# Reading a nanobody interface with a DUF2007 domain-containing protein

The target is a DUF2007 domain-containing protein from Bacillota, possibly a single domain of it: MSGDEKGNRPVVIASFLDPNEAHIFRGMLESEGIEAFVYHERSATIMPITISGVQVAVREKDLDIARSLLEEIRSG

The starting binder is a nanobody (VHH): QVQLQESGGGLVQAGGSLRLSCAASGTSVSTNTMGWYRQAPGKEREFVAAINTDGSTLYADSVKGRFTISRDNAKNTVYLQMNSLKPEDTAVYYCAVIRLGPTLRGFYYYWGQGTQVTVSS

The two are predicted to dock like this:
Amino acid sequence: MSGDEKGNRPVVIASFLDPNEAHIFRGMLESEGIEAFVYHERSATIMPITISGVQVAVREKDLDIARSLLEEIRSG
Amino acid sequence: QVQLQESGGGLVQAGGSLRLSCAASGTSVSTNTMGWYRQAPGKEREFVAAINTDGSTLYADSVKGRFTISRDNAKNTVYLQMNSLKPEDTAVYYCAVIRLGPTLRGFYYYWGQGTQVTVSS
């Protein structure tokens, strides 16, 4: 994984048992301009083997922005 | 306060088409992710389709190419156009407002009352 920089690494911000919910959540983030990544439970590069379900990640640099937008989405 | 009223269900023969409507009040369909779910007798409620605030859509694999979700913001209404219906599509169809739950591990739903769709062979 050469070339990774601080701020470009995916950071998991949510997990879902239903893959459709993970993709709905990705769509919510992307509709607000935040790039999102969906990982299934077998993605050993990013996730521990003990985490089950489908994970949604954002780049580390977007984490603060993503949290702020998610608070606004949940309140509205 | 949030209320969803589904309509348009009924009996239709296999291969036919039906359009479901979901009129919302107490919230706006333009500012929420909206979805359709269905539940057949003896089965768990399952995802059918969703439309995000930017208009992007998602479908369950079993309905891709046959069903289309859409909305009319002026009427505050969401639709599900169902084509090429199969007996396996027989279920009660529920409209939903889909919001993030407080733990970001699941969604919180506001459900409608449901409308029956029965597909005969």

The target's site is mostly helical, including Asn20, Glu21, Ile24, Phe25, Met28 and Ser31, together with Leu70 and Arg74. Phe16 contributes from a strand and Gly76 from a loop.

All structures and binding effects here come from computer prediction, not from laboratory measurement. Each variant is compared with the reference, the best design so far. Substitutions are always in the binder, numbered sequentially along the chain rather than by an antibody scheme.

## p.Leu100Ile and p.Leu104Thr

Problem: In CDR3, Leu100 rests against target Phe25, Met28 and Leu70, and Leu104 against Leu70. What do isoleucine and threonine change?

Solution: The predicted effect is neutral, so the reference stays. Ile100 keeps leucine's partners and adds target Ile73, as suits a similar hydrophobe. Thr104 retains Leu70, reaches target Ala14 and hydrogen-bonds to the Ile13 backbone, without net benefit for the pair.

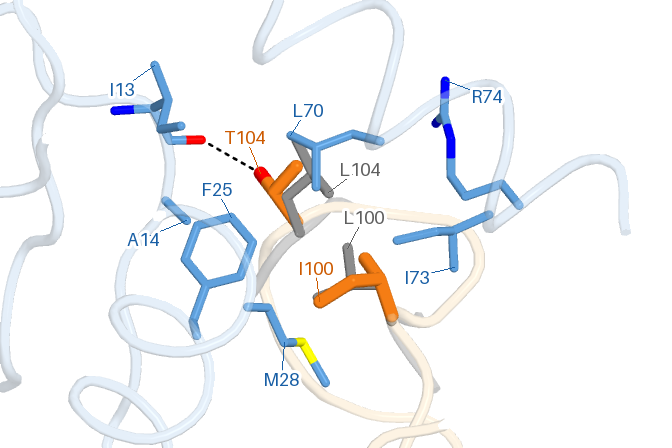
p.Leu100Ile and p.Leu104Thr near target Ile13, Phe25 and Leu70, with old side chains gray, new ones orange and target residues blue. Only one of the repeated predictions is pictured each time, with dashes for its possible hydrogen bonds; the text counts only contacts that most of the models share.

## p.Leu58Phe and p.Arg99Tyr

Problem: Leu58 in CDR2 touches target Asn20, His23 and Ile24, while Arg99 in CDR3 hydrogen-bonds to the target's Gly76 backbone. How do two aromatics fare?

Solution: Their predicted effect is negative, and the variant cannot be placed reliably. Crowding at 58 or loss of arginine's bond could be responsible.

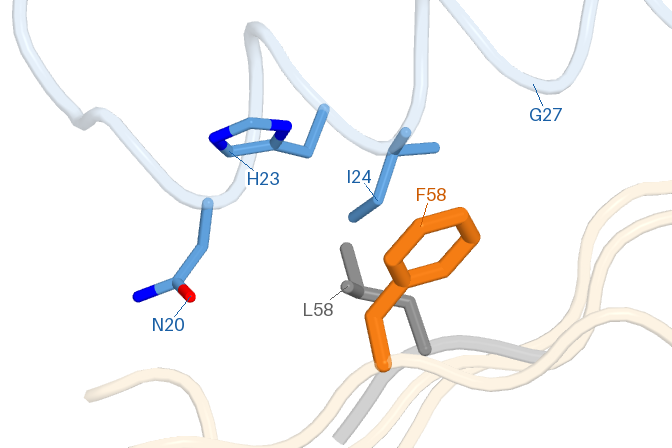
p.Leu58Phe with target Asn20, His23 and Ile24.

## p.Asp54Gly and p.Ile98Lys

Problem: Asp54 in CDR2 meets target Ser31, and Ile98 in CDR3 meets target Ile24. What follows from glycine and lysine here?

Solution: A strongly negative effect is predicted, with no dependable binding arrangement. Placing a charge against hydrophobic Ile24 is a plausible cost, though glycine may contribute.

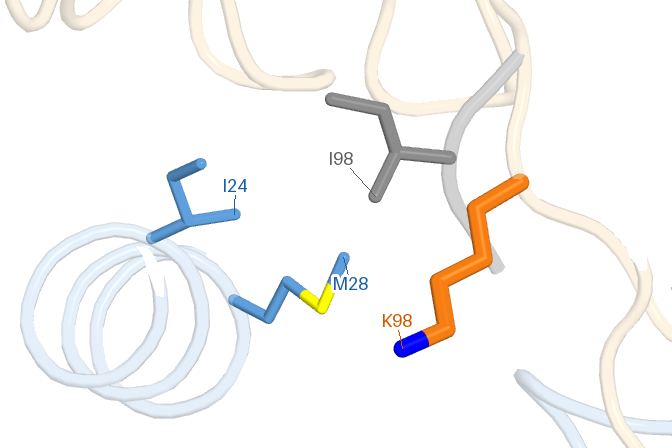
p.Ile98Lys with target Ile24 and Met28, the variant overlaid on the earlier design's pose.

## p.Leu104Ile and p.Tyr109Met

Problem: Leu104 contacts target Leu70, and Tyr109, also in CDR3, hydrogen-bonds to target Glu21. How do isoleucine and methionine compare?

Solution: The predicted effect is strongly negative, and the binder's position becomes uncertain. Methionine lacks the hydroxyl that serves Glu21, a likely explanation that this pair cannot isolate.

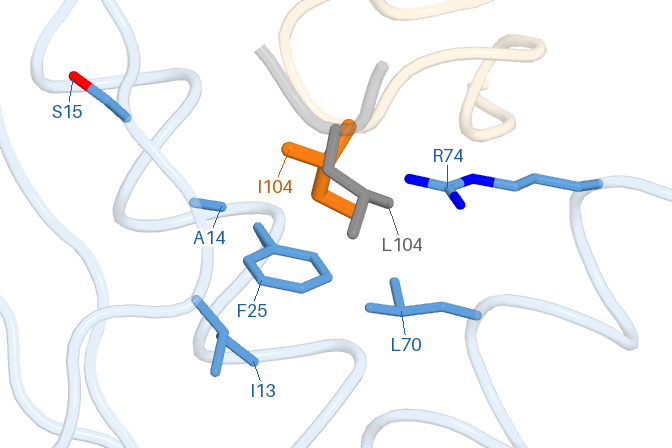
p.Leu104Ile with target Ile13, Phe25, Leu70 and Arg74.

## p.Ala50Phe

Problem: Ala50 in CDR2 lies against target Ile24. What happens when its methyl group gains a phenyl ring?

Solution: This substitution has a negative predicted effect and yields no trustworthy pose. The ring probably needs more room than this spot offers.

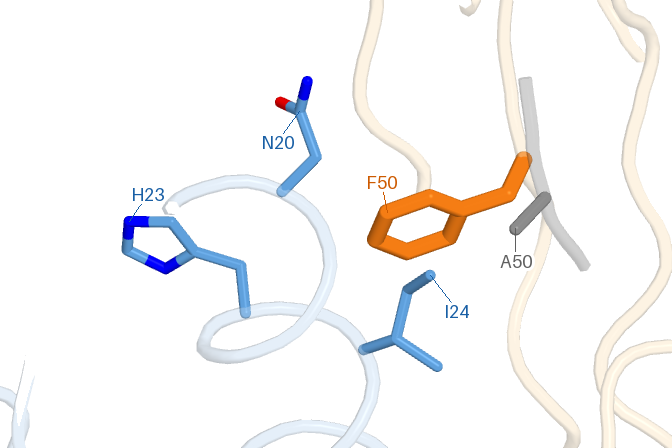
p.Ala50Phe with target Asn20, His23 and Ile24.

## p.Asn32Lys

Problem: Asn32 in CDR1 has no steady partner on the target. What does a long, positive side chain do?

Solution: The effect is predicted to be neutral, and lysine is not kept. It only grazes target Gly76, suggesting a peripheral position. Binder Leu100 adds contacts with target Phe16 and Ile73, and Leu104 with Arg74, without tipping the balance.

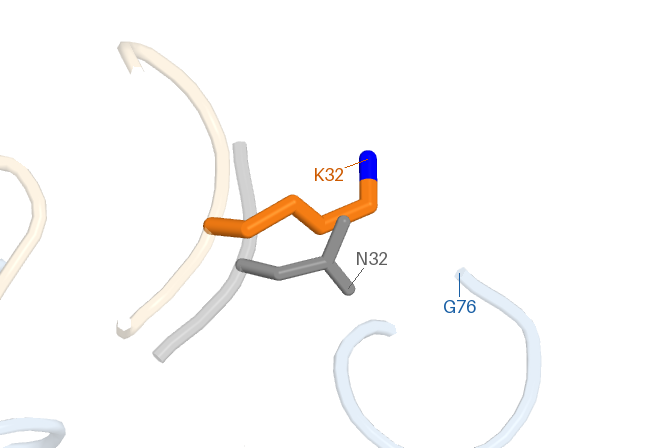
p.Asn32Lys with target Gly76.

## p.Asp54Tyr

Problem: Asp54 sits against target Ser31. How does exchanging its small acidic group for a phenol ring turn out?

Solution: Here the predicted effect is negative. Tyr54 still touches Ser31, but binder Asn52 loses target Gly27. The bulkier residue may unsettle CDR2 without finding a new partner.

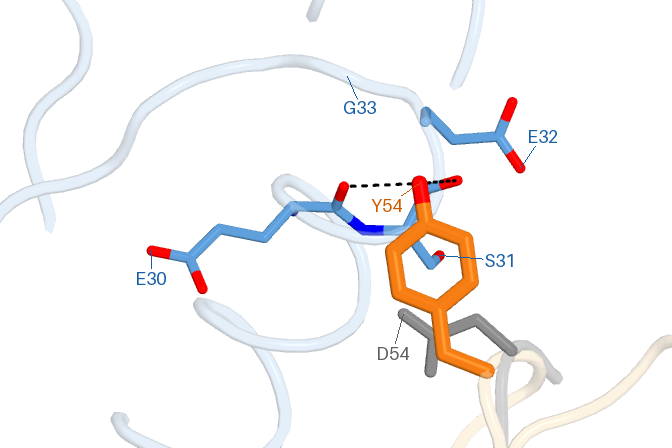
p.Asp54Tyr with target Glu30, Ser31 and Glu32.

## p.Leu104Asn

Problem: Leu104 makes a hydrophobic contact with target Leu70. What is the effect of an amide of similar size?

Solution: The predicted effect is positive, and this variant becomes the reference. Asn104 gives up Leu70 but touches target Ala14 and hydrogen-bonds to Arg74 and the Ile13 backbone, while its own backbone bonds to that of Ser15. Binder Leu100 gains target Phe16 and Ile73.

An amide both donates and accepts hydrogen bonds, which probably suits this polar edge. The earlier threonine also reached Ile13, but lacked the bonds to Ser15 and Arg74.

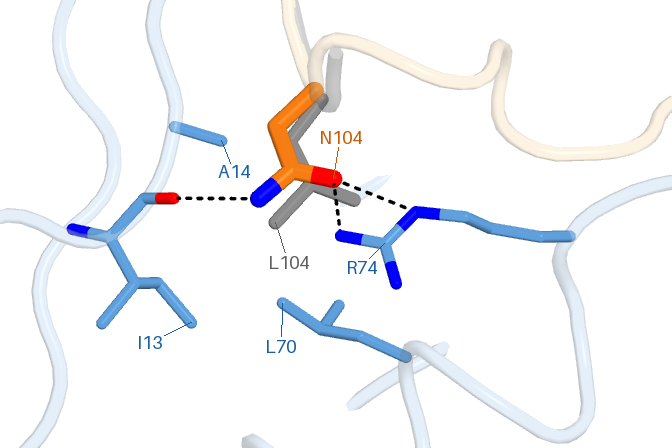
p.Leu104Asn with target Ile13, Ala14, Leu70 and Arg74.

## p.Asn52Gln

Problem: Asn52 in CDR2 lies over target Gly27. What does lengthening it by one carbon do?

Solution: Its predicted effect is neutral, leaving the reference unchanged. Gln52 keeps Gly27 and hydrogen-bonds to the target's Ile24 backbone, and binder Gly101 bonds to target Arg74. However, Leu100 loses target Phe16 and Asn104 loses its bond to target Ser15, so gains and losses may cancel.

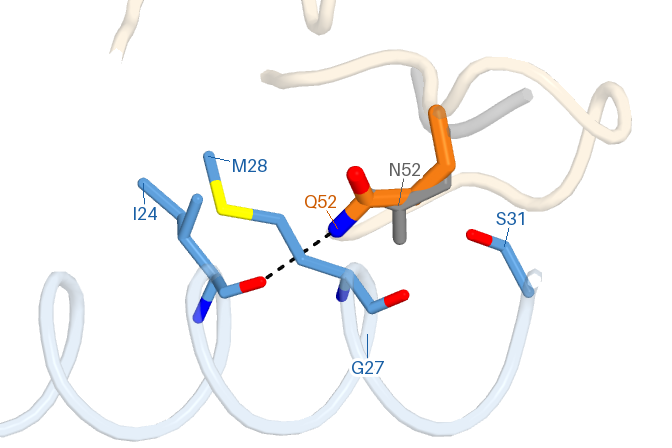
p.Asn52Gln with target Ile24, Gly27 and Met28.

## p.Thr33Ile and p.Arg99Asp

Problem: Thr33 in CDR1 touches target Met28, and Arg99 now only skims target Ile73, Arg74 and Ser75. How does a larger hydrophobe combine with a charge reversal?

Solution: Together they have a strongly negative predicted effect, and no convincing complex emerges. Isoleucine might crowd Met28, or aspartate might be repelled by nearby target Glu72.

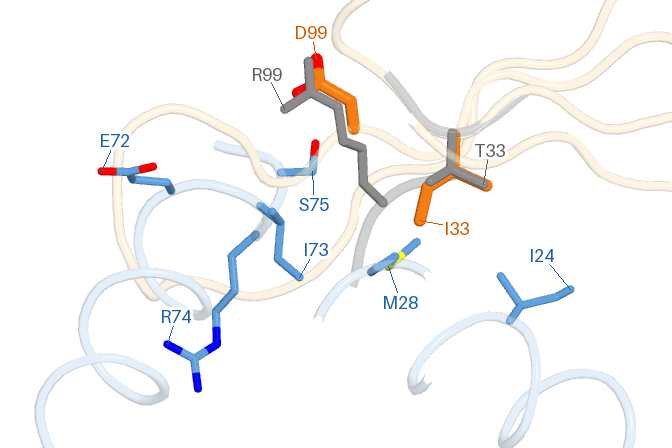
p.Thr33Ile and p.Arg99Asp with target Met28, Glu72 and Arg74, the variant overlaid on the earlier design's pose.

## p.Ser56Phe and p.Leu100Thr

Problem: Ser56 in CDR2 brushes target Ser31. Leu100 nestles among target Phe16, Phe25, Leu70, Ile73 and Arg74, with a backbone bond to Ile73. What do phenylalanine and threonine do?

Solution: The predicted effect is strongly negative, with the docking left unresolved. Smaller, polar threonine probably fills this hydrophobic patch poorly, whereas isoleucine is tolerated. Phe56 may share the blame.

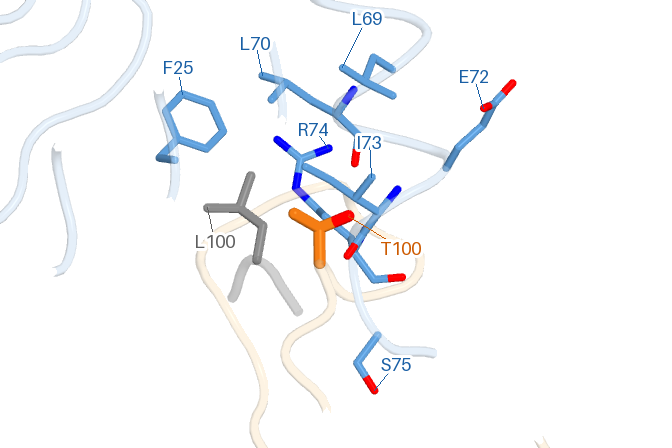
p.Leu100Thr with target Phe25, Leu70 and Ile73, the variant overlaid on the earlier design's pose.

## p.Asn52Phe and p.Gly101Pro

Problem: Asn52 touches target Gly27, and Gly101 in CDR3 has only glancing contact with target Arg74. How do an aromatic and a proline fare?

Solution: A positive effect is predicted, and both substitutions join Asn104 in the new reference. Phe52 spreads across target Ile24, Gly27 and Met28, while Pro101 still just skirts Arg74. Binder Thr53 gains a hydrogen bond to target Ser31, Arg99 to the Gly76 backbone, and the Pro102 backbone to Arg74. Binder Ala50, Leu100 and Asn104 lose target Ile24, Phe16 and Ala14, respectively.

Glycine's missing side chain plausibly leaves room on the target helix for a ring, and proline may stiffen CDR3. Neither can take sole credit.

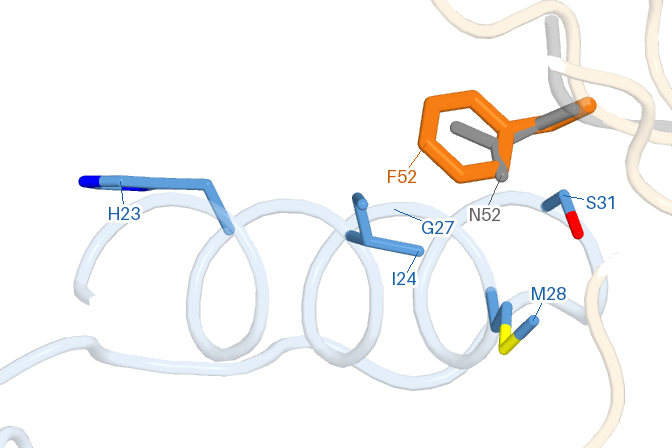
p.Asn52Phe with target Ile24, Gly27 and Met28.

## p.Phe52Tyr and p.Asp54Tyr

Problem: Phe52 covers target Ile24, Gly27 and Met28, and Asp54 adjoins target Ser31. What comes of tyrosine at both positions?

Solution: The predicted effect is strongly negative. Tyr52 keeps Gly27 and Met28 and hydrogen-bonds to the Ile24 backbone, while Tyr54 moves to target Glu32. Asn104 regains contacts along target Ile13 to Ser15, but binder Phe47, Thr53 and Leu58 lose target Asn20, Ser31 and His23, respectively. Tyr54 is unfavorable alone and probably contributes again.

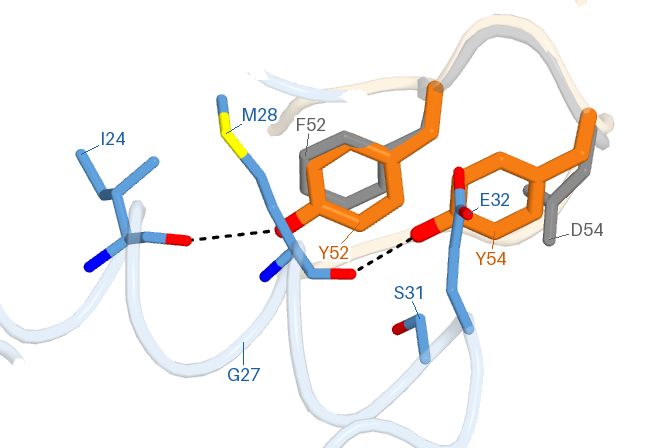
p.Phe52Tyr and p.Asp54Tyr with target Ile24, Gly27 and Glu32, the old binder overlaid on the new pose.

## p.Phe52Ile and p.Gly106Asp

Problem: Phe52 spans target Ile24, Gly27 and Met28, while Gly106 in CDR3 lightly touches target Phe16 and Glu21. What do isoleucine and aspartate bring?

Solution: For this pair, the predicted effect is strongly negative. Ile52 retains only Gly27, and Asp106 finds no steady partner. Binder Ala50 gains target Ile24 and Pro101 gains Phe25, but Arg99 and Pro102 lose their hydrogen bonds. Aspartate may be repelled by Glu21, though reduced coverage at 52 could also matter.

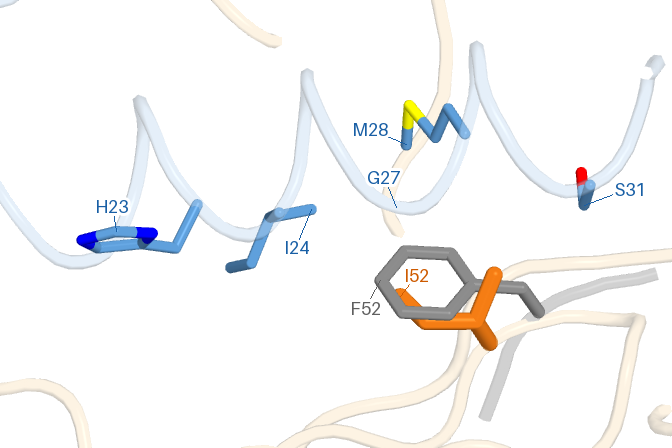
p.Phe52Ile with target Ile24, Gly27 and Met28.

## p.Gly106Ser and p.Phe107Ile

Problem: Gly106 grazes target Phe16 and Glu21. Its neighbor Phe107 contacts both, plus Ile24, Phe25 and Met28. How do serine and isoleucine compare?

Solution: Their effect is predicted to be negative. Ser106 keeps the same light contacts, but Ile107 reaches only Phe16 and Glu21. Losing the ring's reach into the hydrophobic center is the likelier cause.

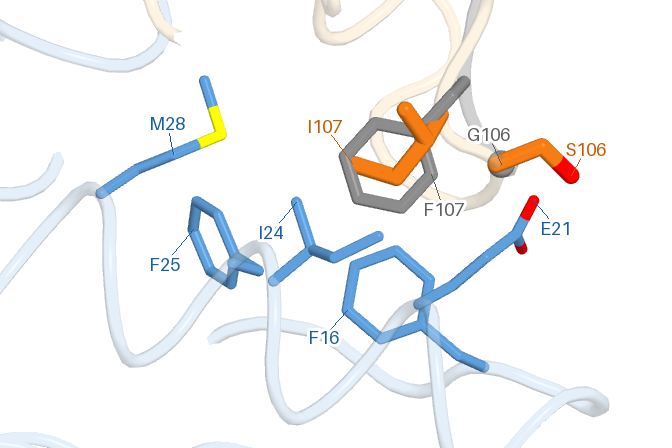
p.Gly106Ser and p.Phe107Ile with target Phe16, Glu21, Ile24, Phe25 and Met28.

## p.Arg99Gln and p.Gly106Asn

Problem: Arg99 hydrogen-bonds to the target's Gly76 backbone, and Gly106 skims target Phe16 and Glu21. What happens with uncharged amides at both?

Solution: The predicted effect is neutral, so the reference holds. Gln99 just brushes target Met28, Asn106 has no steady contact, and binder Pro102 loses its bond to target Arg74. The lost bonds therefore seem dispensable, and glycine is not essential at 106.

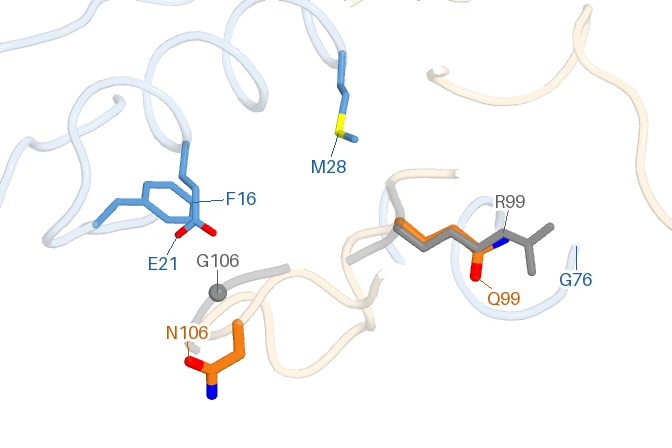
p.Arg99Gln and p.Gly106Asn with target Phe16, Glu21, Met28 and Gly76.

## p.Phe52Ile and p.Asp54Glu

Problem: Phe52 lies across target Ile24, Gly27 and Met28, with Asp54 against target Ser31. How does isoleucine fare alongside a longer acid?

Solution: The predicted effect is neutral, and the variant is not adopted. The binder shifts, putting Ile52 against target Met28 and Leu69, and Glu54 near like-charged target Glu72. Binder Ser56, Leu58 and Asn104 gain target Glu32, Gly27 and Ile13, respectively, while Thr33, Phe47 and Thr53 lose Met28, Asn20 and Ser31.

These contacts do not readily explain the tie. It does cast more suspicion on Asp106 in the earlier Ile52 variant, though the different pose limits that comparison.

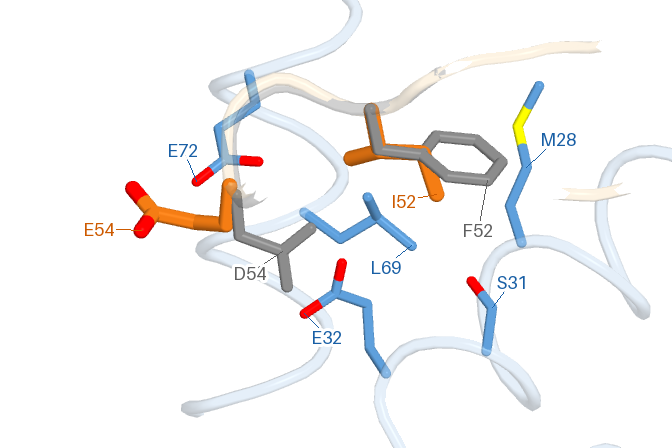
p.Phe52Ile and p.Asp54Glu with target Met28, Leu69 and Glu72, the old binder overlaid on the new pose.

## The design with p.Asn52Phe, p.Gly101Pro and p.Leu104Asn

The best design overall carries these three substitutions: QVQLQESGGGLVQAGGSLRLSCAASGTSVSTNTMGWYRQAPGKEREFVAAIFTDGSTLYADSVKGRFTISRDNAKNTVYLQMNSLKPEDTAVYYCAVIRLPPTNRGFYYYWGQGTQVTVSS

Relative to the start, the predicted effect is strongly positive, although the modelled interface is only moderately confident.

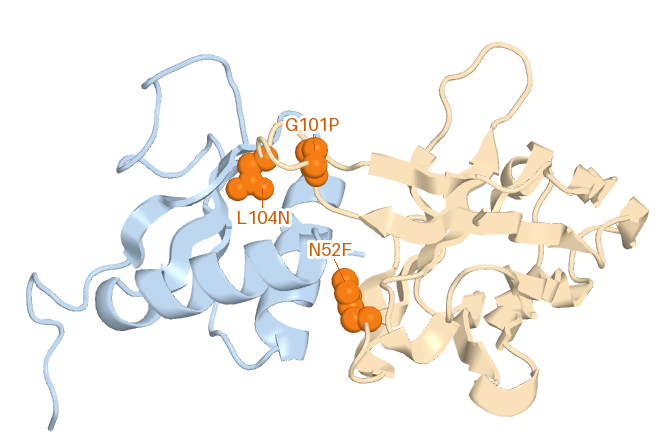
The whole final complex, with the target pale blue, the binder pale orange and side chains that differ from the start as orange spheres.

## What the target wants from a binder

The predictions favor hydrophobic coverage of target Ile24, Phe25, Met28 and Leu70. On the binder, that means an aromatic ring at 107, leucine or isoleucine at 100, and support from Thr33, Phe47, Leu58 and Ile98. Phenylalanine at 52, over target Gly27, is favored in combination with Pro101.

Around the rim, they favor polar partners: Tyr109 for target Glu21, Thr53 for Ser31 and Glu32, and Asn104. Asparagine is the one isolated gain, although its contacts are no longer steady in the final complex.

The clearest things to avoid are phenylalanine at 50 and tyrosine at 54. Paired variants also caution, less firmly, against lysine at 98, aspartate at 99 or 106, threonine at 100, and giving up the rings at 107 and 109.